Client: A tyrosine on one strand of my target, the protein component of bacterial ribonuclease P, sits amid several basic residues. What suits such a site?

The target is: MSVSKRIYTSSFLCFASKNKNPVSEYIISISTKVQKSAVKRNRIKRIIREALRQLLPTLPSPVDCRIFVKKDCSGKKTQDVLKELEVLKTV

The starting antibody Fv is: VH: EVQLVESGGGLVQPGGSLRLSCAASGFTFSSYLMHWVRQAPGKGLEWVASINTKVSSTSYADSVKGRFTISADTSKNTAYLQMNSLRAEDTAVYYCARGPKVVYDEDDPDYWGQGTLVTVSS VL: DIQMTQSPSSLSASVGDRVTITCRASQSIYAEFAWYQQKPGKAPKLLIYSATRLQSGVPSRFSGSRSGTDFTLTISSLQPEDFATYYCQQHFFFELTFGQGTKVEIK

A model of the two together, with the target as the first chain:
Amino acid sequence: MSVSKRIYTSSFLCFASKNKNPVSEYIISISTKVQKSAVKRNRIKRIIREALRQLLPTLPSPVDCRIFVKKDCSGKKTQDVLKELEVLKTV
Amino acid sequence: EVQLVESGGGLVQPGGSLRLSCAASGFTFSSYLMHWVRQAPGKGLEWVASINTKVSSTSYADSVKGRFTISADTSKNTAYLQMNSLRAEDTAVYYCARGPKVVYDEDDPDYWGQGTLVTVSS
Amino acid sequence: DIQMTQSPSSLSASVGDRVTITCRASQSIYAEFAWYQQKPGKAPKLLIYSATRLQSGVPSRFSGSRSGTDFTLTISSLQPEDFATYYCQQHFFFELTFGQGTKVEIK
């Protein structure tokens, strides 16, 4: 993957680059070492997807992003994750 | 002219505590991740802990989790490693290292200090 | 967990030999990878960063390459001062992982 930006937030490591597609694409990765419970890992993914659903349409152009979850954020709200990921606007 | 200077090492008994310091200069301290890496005598390099100095987010190796605390004082350009409940296997040279920028759009090379020796012995 | 499998663990070579050290990552880490040299009693010294980029002040006989998750350090013509232990290192996440090291001994 060719990357124009690498970003460390409190909960995530993000790799992002502009893409040529009409829509943004993303992959969310979370290790069992971050959270052993599949139910809670799915909750984390849901929270991140909702934050991305709100954020990605506001970007000036579509991006490909890969988001690695480094800390258990199952207790966070969608708006907290949205704030952490707003740095994607700089891609 | 990036410089990292570790201090605070010494001899300590098992179960004791020690605080290491890493004084940084030559770069914008609050823009970078900082790491502690150790090397036991005759052994390889082992990561210990990392801090995102901008948001004070921390990560630890399993071997030290719960016993060691990494912190930073951006006003002093200094990272710290508080080591509690020390064990013989914590005996090592401890290096601090500057990692990548926390929000970055170009590569920077890493820099390492010269290390400080911690000996945990009866 | 990203594991770095470094090989060989040691080697002996003559001055002038071409030396190759390899490191394999257990998953994709892109170019978030470095090679370090360490001489006895000294701190590790960065040789190669971003998998292929030579650090300032490092002799041009050192080079790094990447193919997928396989990383290679090459010394094109080994010199007496190259006696050292070499470590690969990934920094894809905040966590760092080092290879076990390769001790290069001069015959």
């Amino acid at each position: 993957m060719s990357v124009s930006k690498r970003i460390y937030t409190s909960s995530f490591l993000c790799f992002a680059s502009k893409n040529k597609n009409p829509v943004s694409e993303y992959i969310i990765s979370i290790s069992t070492k971050v959270q052993k419970s599949a139910v809670k890992r799915n909750r984390i993914k849901r929270i991140i997807r909702e934050a991305l659903r709100q954020l990605l349409p506001t970007l000036p152009s579509p991006v490909d992003c890969r988001i690695f979850v480094k800390k258990d954020c199952s207790g966070k709200k969608t708006q907290d994750v949205l704030k952490e990921l707003e740095v994607l606007k700089t891609v | 002219e990036v410089q990292l200077v570790e201090s605070g090492g010494g001899l300590v008994q098992p179960g004791g505590s020690l605080r290491l310091s890493c004084a940084a200069s030559g770069f914008t301290f609050s823009s970078y991740l900082m790491h502690w890496v150790r090397q036991a005598p005759g052994k390889g390099l082992e990561w210990v802990a990392s801090i995102n100095t901008k948001v004070s987010s921390t990560s630890y190796a399993d071997s030290v989790k719960g016993r060691f605390t990494i912190s930073a004082d951006t006003s002093k350009n200094t990272a710290y490693l508080q080591m509690n409940s020390l064990r013989a296997e914590d005996t090592a040279v401890y290096y601090c290292a500057r990692g990548p920028k926390v929000v970055y759009d170009e590569d920077d090379p890493d820099y390492w200090g010269q290390g400080t020796l911690v000996t945990v012995s009866s | 967990d990203i594991q770095m499998t470094q090989s060989p663990s040691s080697l002996s070579a003559s001055v002038g030999d071409r030396v190759t050290i390899t490191c394999r990552a257990s998953q994709s880490i892109y170019a978030e990878f470095a090679w370090y040299q360490q001489k006895p009693g000294k701190a590790p010294k960065l040789l190669i960063y971003s998998a292929t980029r030579l650090q300032s002040g490092v002799p041009s006989r050192f080079s790094g390459s990447r193919s997928g998750t396989d990383f290679t350090l090459t010394i094109s013509s080994l010199q007496p001062e190259d006696f050292a232990t070499y470590y690969c290192q990934q920094h894809f996440f905040f966590e760092l992982t080092f290879g076990q090291g390769t001790k290069v001994e001069i015959k």

Consultant: Structures and outcomes here all come from computation, not experiment. That tyrosine is Tyr8. Numbering runs sequentially along each chain, and residues without a heavy-chain or light-chain label are the target's.

Client: The first trial pairs heavy-chain L33A with light-chain F94Y. Both original residues rest against Tyr8, and the phenylalanine also meets Lys70.

Consultant: Predicted binding is reduced, with no reliable pose. Lost packing or an awkward hydroxyl could be responsible.

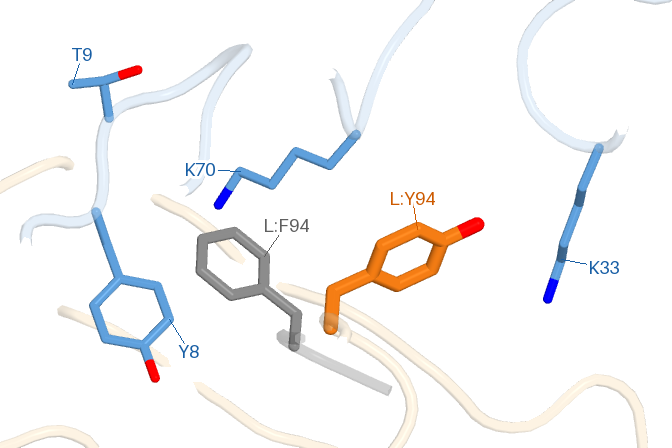
Light-chain F94Y with target Tyr8, Thr9, Lys33 and Lys70, the old side chain gray, the new one orange and the target's residues blue. The close-ups each come from a single predicted structure, whose polar contacts are dashed; a bond that most other predictions lack is treated as absent in the text.

Client: What about heavy-chain Y104T and D110T? The tyrosine, in CDR-H3, lies against Arg6 and pairs backbones with it; the aspartate has no steady contact.

Consultant: A predicted gain makes this the working design. Threonine keeps both Arg6 contacts, heavy-chain Asp105 reaches Val3, and light-chain Phe94 adds Ser10 and Lys71. Threonine may suit a strand-like pairing, but neither change is isolated.

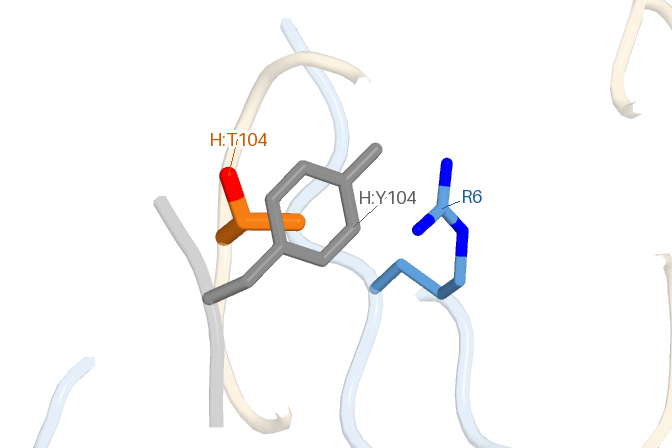
Heavy-chain Y104T beside target Arg6.

Client: And heavy-chain T104Y with D107N? That threonine pairs with Arg6, while the aspartate forms a salt bridge to it.

Consultant: The predicted loss is large, and the pose uncertain. The starting design accommodated this tyrosine, so suspicion falls on removing the negative charge.

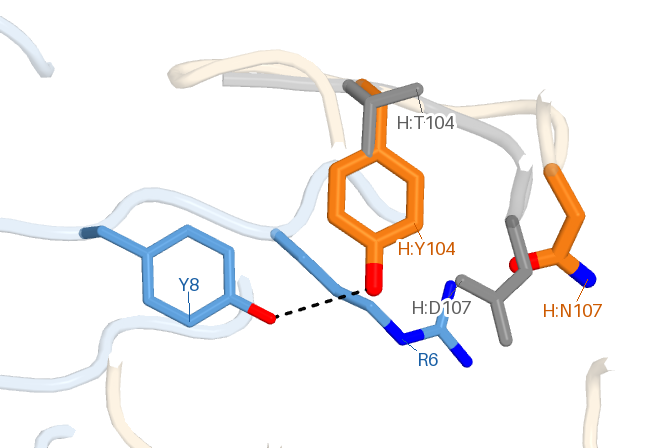
Heavy-chain T104Y and D107N with target Arg6 and Tyr8.

Client: Heavy-chain L33P replaces the CDR-H1 leucine touching Tyr8.

Consultant: Predicted binding is sharply reduced, without a dependable pose. Proline probably sacrifices the leucine's reach and may distort the backbone too.

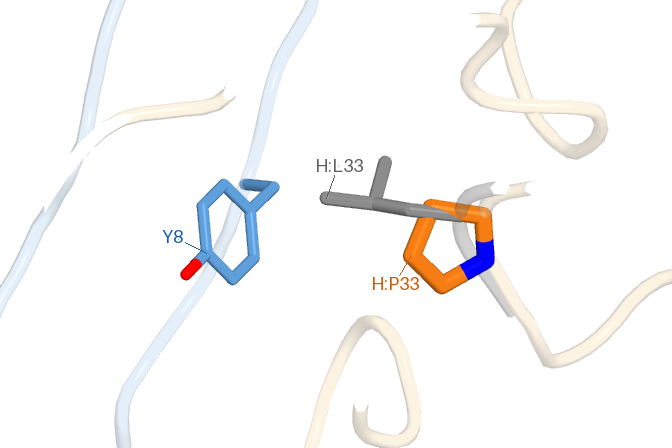
Heavy-chain L33P, laid onto the earlier design's pose, with target Tyr8.

Client: Next come heavy-chain S57Q and light-chain E32Q. The CDR-H2 serine hydrogen-bonds to Lys71 and the Ser10 backbone; the CDR-L1 glutamate forms a salt bridge with Arg6.

Consultant: Together they give a predicted loss and no trustworthy pose. Glutamine may be too long for the serine's place, though either change could be responsible.

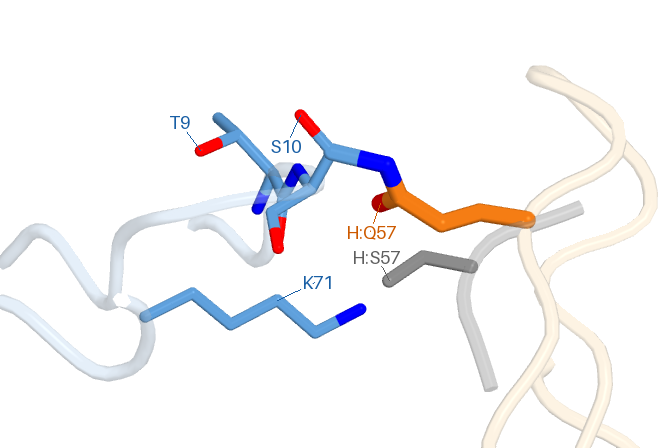
Heavy-chain S57Q with target Thr9, Ser10 and Lys71.

Client: How does heavy-chain P100S fare, where proline sits against Tyr8?

Consultant: Predicted binding is essentially unchanged, so proline stays. Serine still touches Tyr8 and hydrogen-bonds to Arg6, while light-chain Phe94 loses Ser10 and Lys71. These shifts may cancel.

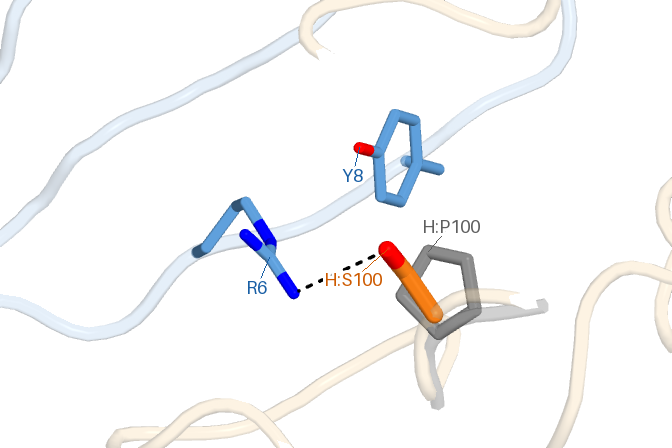
Heavy-chain P100S with target Arg6 and Tyr8.

Client: Light-chain F93Y alters a CDR-L3 ring contacting Leu13, Phe68 and Lys70.

Consultant: The prediction hardly moves, and the change is dropped. Tyrosine retains only Lys70, and the contacts don't explain why losing the others costs so little.

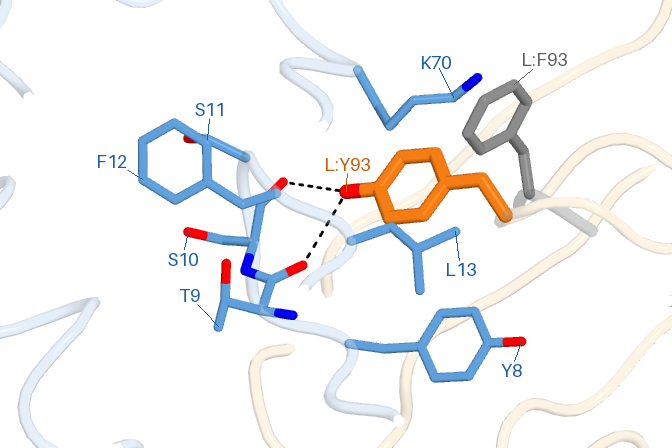
Light-chain F93Y with target Tyr8 through Leu13 and Lys70.

Client: Take heavy-chain S57G with V102T. The serine holds Ser10 and Lys71; the valine pairs backbones with Tyr8.

Consultant: That brings a large predicted loss, with no clear pose. Glycine removes the bonding hydroxyl and threonine adds polarity near Tyr8; either might matter.

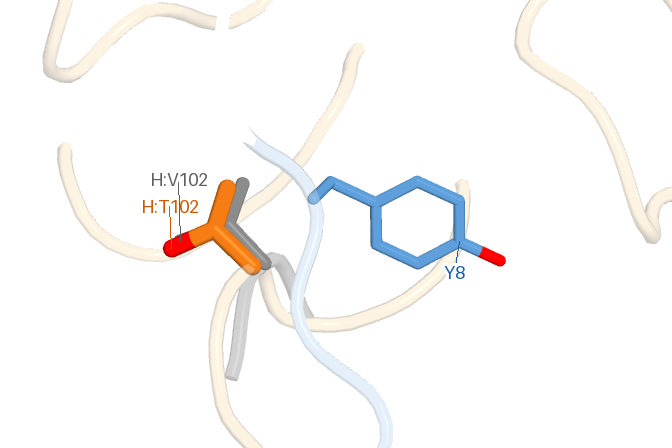
Heavy-chain V102T beside target Tyr8.

Client: Heavy-chain S57N and D107G replace that same serine and the aspartate bridging to Arg6.

Consultant: Predicted binding is greatly reduced, and no pose is convincing. Losing this aspartate again accompanies a steep drop, suggesting its charge matters, although the asparagine could contribute.

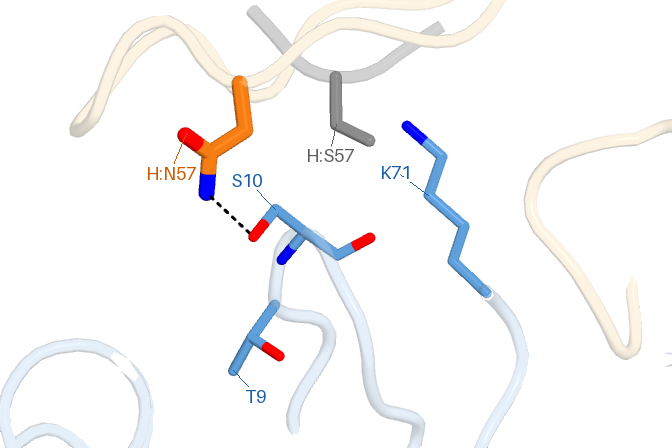
Heavy-chain S57N with target Thr9, Ser10 and Lys71.

Client: What of heavy-chain V102T with light-chain F92Y? The valine pairs with Tyr8, and the phenylalanine nestles against Leu13, Phe15 and Phe68.

Consultant: This is a predicted loss. Threonine preserves the backbone bond, but tyrosine keeps only Phe68, and heavy-chain Thr104 stops packing against Arg6. A hydroxyl may sit poorly on that hydrophobic patch, though the threonine isn't cleared.

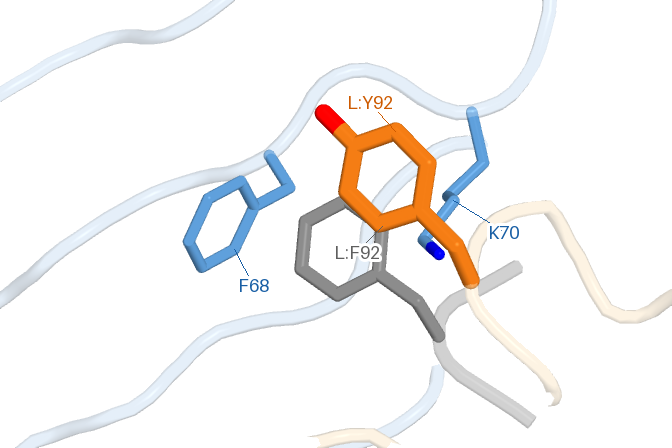
Light-chain F92Y with target Phe68 and Lys70, the old binder laid onto the new pose.

Client: Heavy-chain T58D changes a residue whose backbone bonds to Lys71.

Consultant: Predicted binding stays level, so it isn't adopted. Aspartate keeps that bond and adds a salt bridge to Lys71, which light-chain Phe94 no longer touches. An exposed ion pair may barely repay the water it displaces.

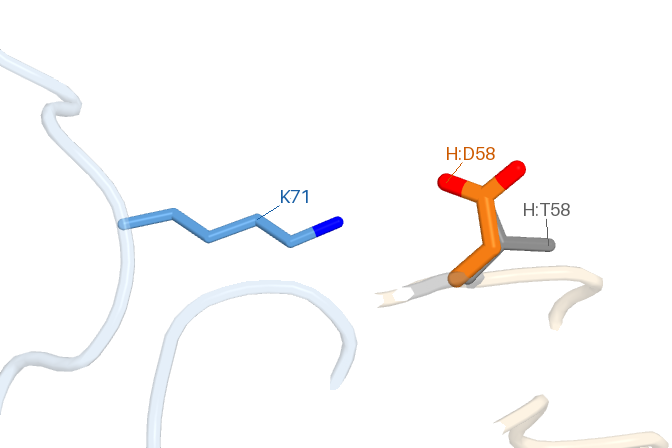
Heavy-chain T58D beside target Lys71.

Client: Suppose heavy-chain D105T, at the Val3 contact, accompanies light-chain F92Y on the hydrophobic patch.

Consultant: Predicted binding is reduced, and the pose is unresolved. Both trials with this tyrosine lose ground, hinting that phenylalanine fits better, but neither tests it alone.

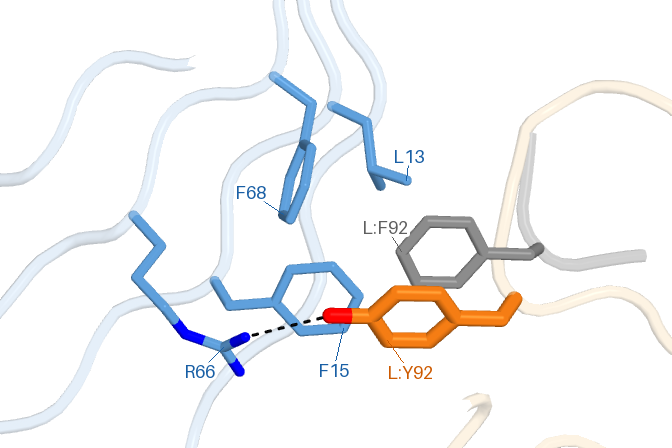
Light-chain F92Y with target Leu13, Phe15, Arg66 and Phe68.

Client: Then there are light-chain E32Q and E95D. The first glutamate bridges to Arg6; the second has no lasting contact.

Consultant: Predicted binding is improved, and both enter the working design. Glutamine hydrogen-bonds to Arg6, and aspartate forms a salt bridge with Lys70. New backbone bonds link heavy-chain Lys101 to Arg6 and light-chain Phe92 to Tyr8, though some CDR-H3 packing goes. The shorter acid may be better placed, but the credit is shared. The earlier loss with E32Q now points toward heavy-chain S57Q.

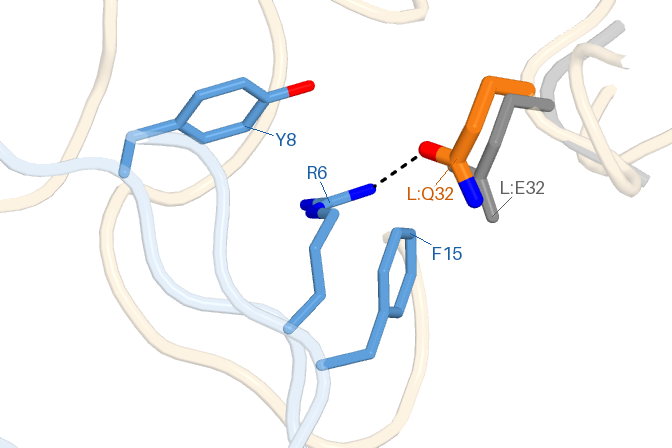
Light-chain E32Q with target Arg6, Tyr8 and Phe15.

Client: Consider light-chain F93T and D95E. The ring covers Leu13, Phe68 and Lys70, and the aspartate pairs with that lysine.

Consultant: A large predicted loss follows, with no credible pose. Since tyrosine was tolerated, the position may need a ring; the longer acid could also spoil the salt bridge.

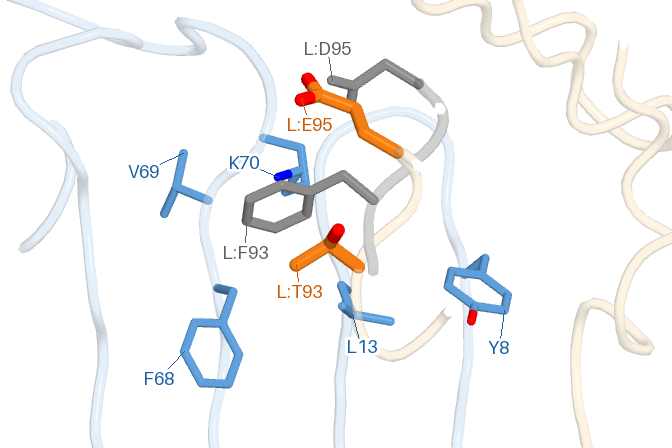
Light-chain F93T and D95E with target Tyr8, Leu13, Phe68, Val69 and Lys70.

Client: And heavy-chain S59W with D107G? The serine only grazes Lys70 and Lys71; the aspartate bridges to Arg6.

Consultant: Predicted binding is heavily reduced. Tryptophan leans on Lys71, but glycine scarcely reaches Arg6, and the bonds from heavy-chain Ser57 to Lys71 and heavy-chain Lys101 to Arg6 vanish. The missing charge is again suspect, as is tryptophan's bulk.

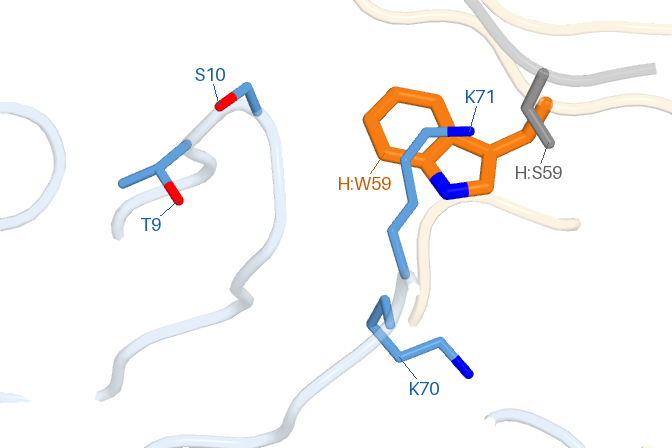
Heavy-chain S59W with target Thr9, Ser10, Lys70 and Lys71.

Client: Light-chain F94G removes a ring touching Tyr8, Ser10, Lys70 and Lys71.

Consultant: The predicted gain is large, and glycine joins the working design. It merely brushes Tyr8, but heavy-chain Val55 now meets Thr9, heavy-chain Ser59 bonds to Lys70, and heavy-chain Asp105 bridges to Lys5. The CDR-H2 hydrogen bonds to Lys71 go. Perhaps the ring was crowding the interface, or glycine lets the loop settle.

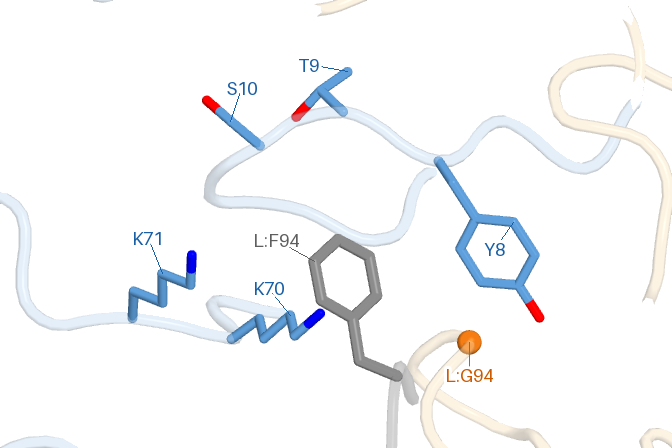
Light-chain F94G with target Tyr8, Thr9, Ser10, Lys70 and Lys71.

Client: What happens with heavy-chain T104E, where threonine pairs backbones with Arg6?

Consultant: It gives a predicted loss, so threonine stays. Glutamate keeps the pairing and adds packing and a salt bridge with Arg6, so the contacts offer no explanation. It might compete with heavy-chain Asp107.

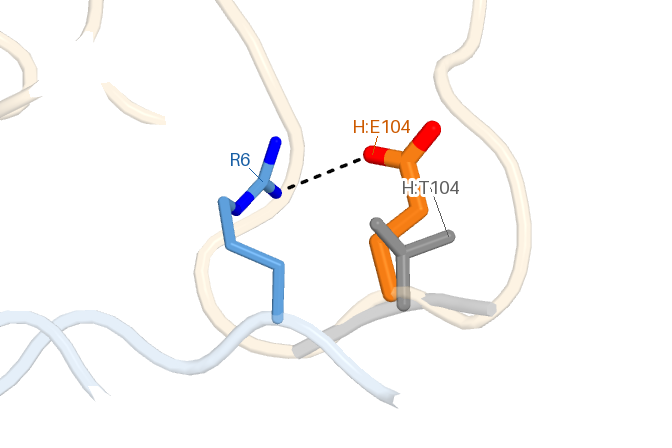
Heavy-chain T104E beside target Arg6.

Client: Which design comes out best?

Consultant: The one carrying heavy-chain Y104T and D110T with light-chain E32Q, F94G and E95D. Its predicted binding is far better than the start's, with a confidently modelled interface.

Its sequence is: VH: EVQLVESGGGLVQPGGSLRLSCAASGFTFSSYLMHWVRQAPGKGLEWVASINTKVSSTSYADSVKGRFTISADTSKNTAYLQMNSLRAEDTAVYYCARGPKVVTDEDDPTYWGQGTLVTVSS VL: DIQMTQSPSSLSASVGDRVTITCRASQSIYAQFAWYQQKPGKAPKLLIYSATRLQSGVPSRFSGSRSGTDFTLTISSLQPEDFATYYCQQHFFGDLTFGQGTKVEIK

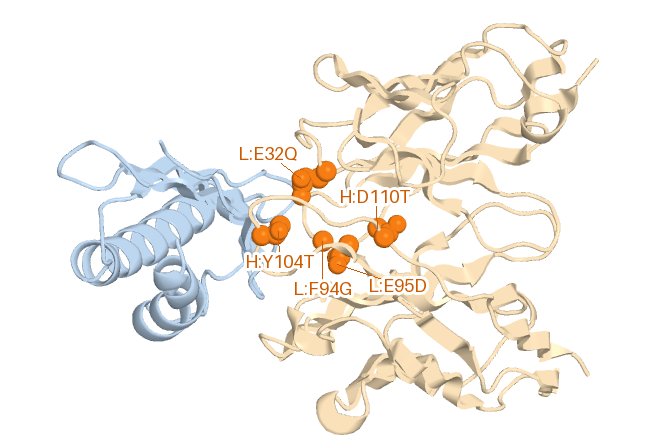
The final complex, target pale blue and binder pale orange, with side chains that differ from the start as orange spheres.

Client: So what does this target want?

Consultant: The predictions favor backbone pairing with Arg6 and Tyr8 through heavy-chain Val102 and Thr104, with heavy-chain Leu33 against Tyr8. They favor aromatic rings at light-chain 92 and 93 over Leu13 and Phe68, then glycine at light-chain 94. Aspartates suit heavy-chain 107, heavy-chain 105 and light-chain 95, facing Arg6, Lys5 and Lys70 respectively, and small serines suit heavy-chain 57 and 59, although those preferences rest on paired changes.

They argue against proline at heavy-chain 33, bulk at light-chain 94 and, less certainly, tyrosine at light-chain 92 or neutralizing heavy-chain Asp107. Extra acid is not automatically useful on this basic surface: new salt bridges from heavy-chain 58 and 104 bring no predicted gain.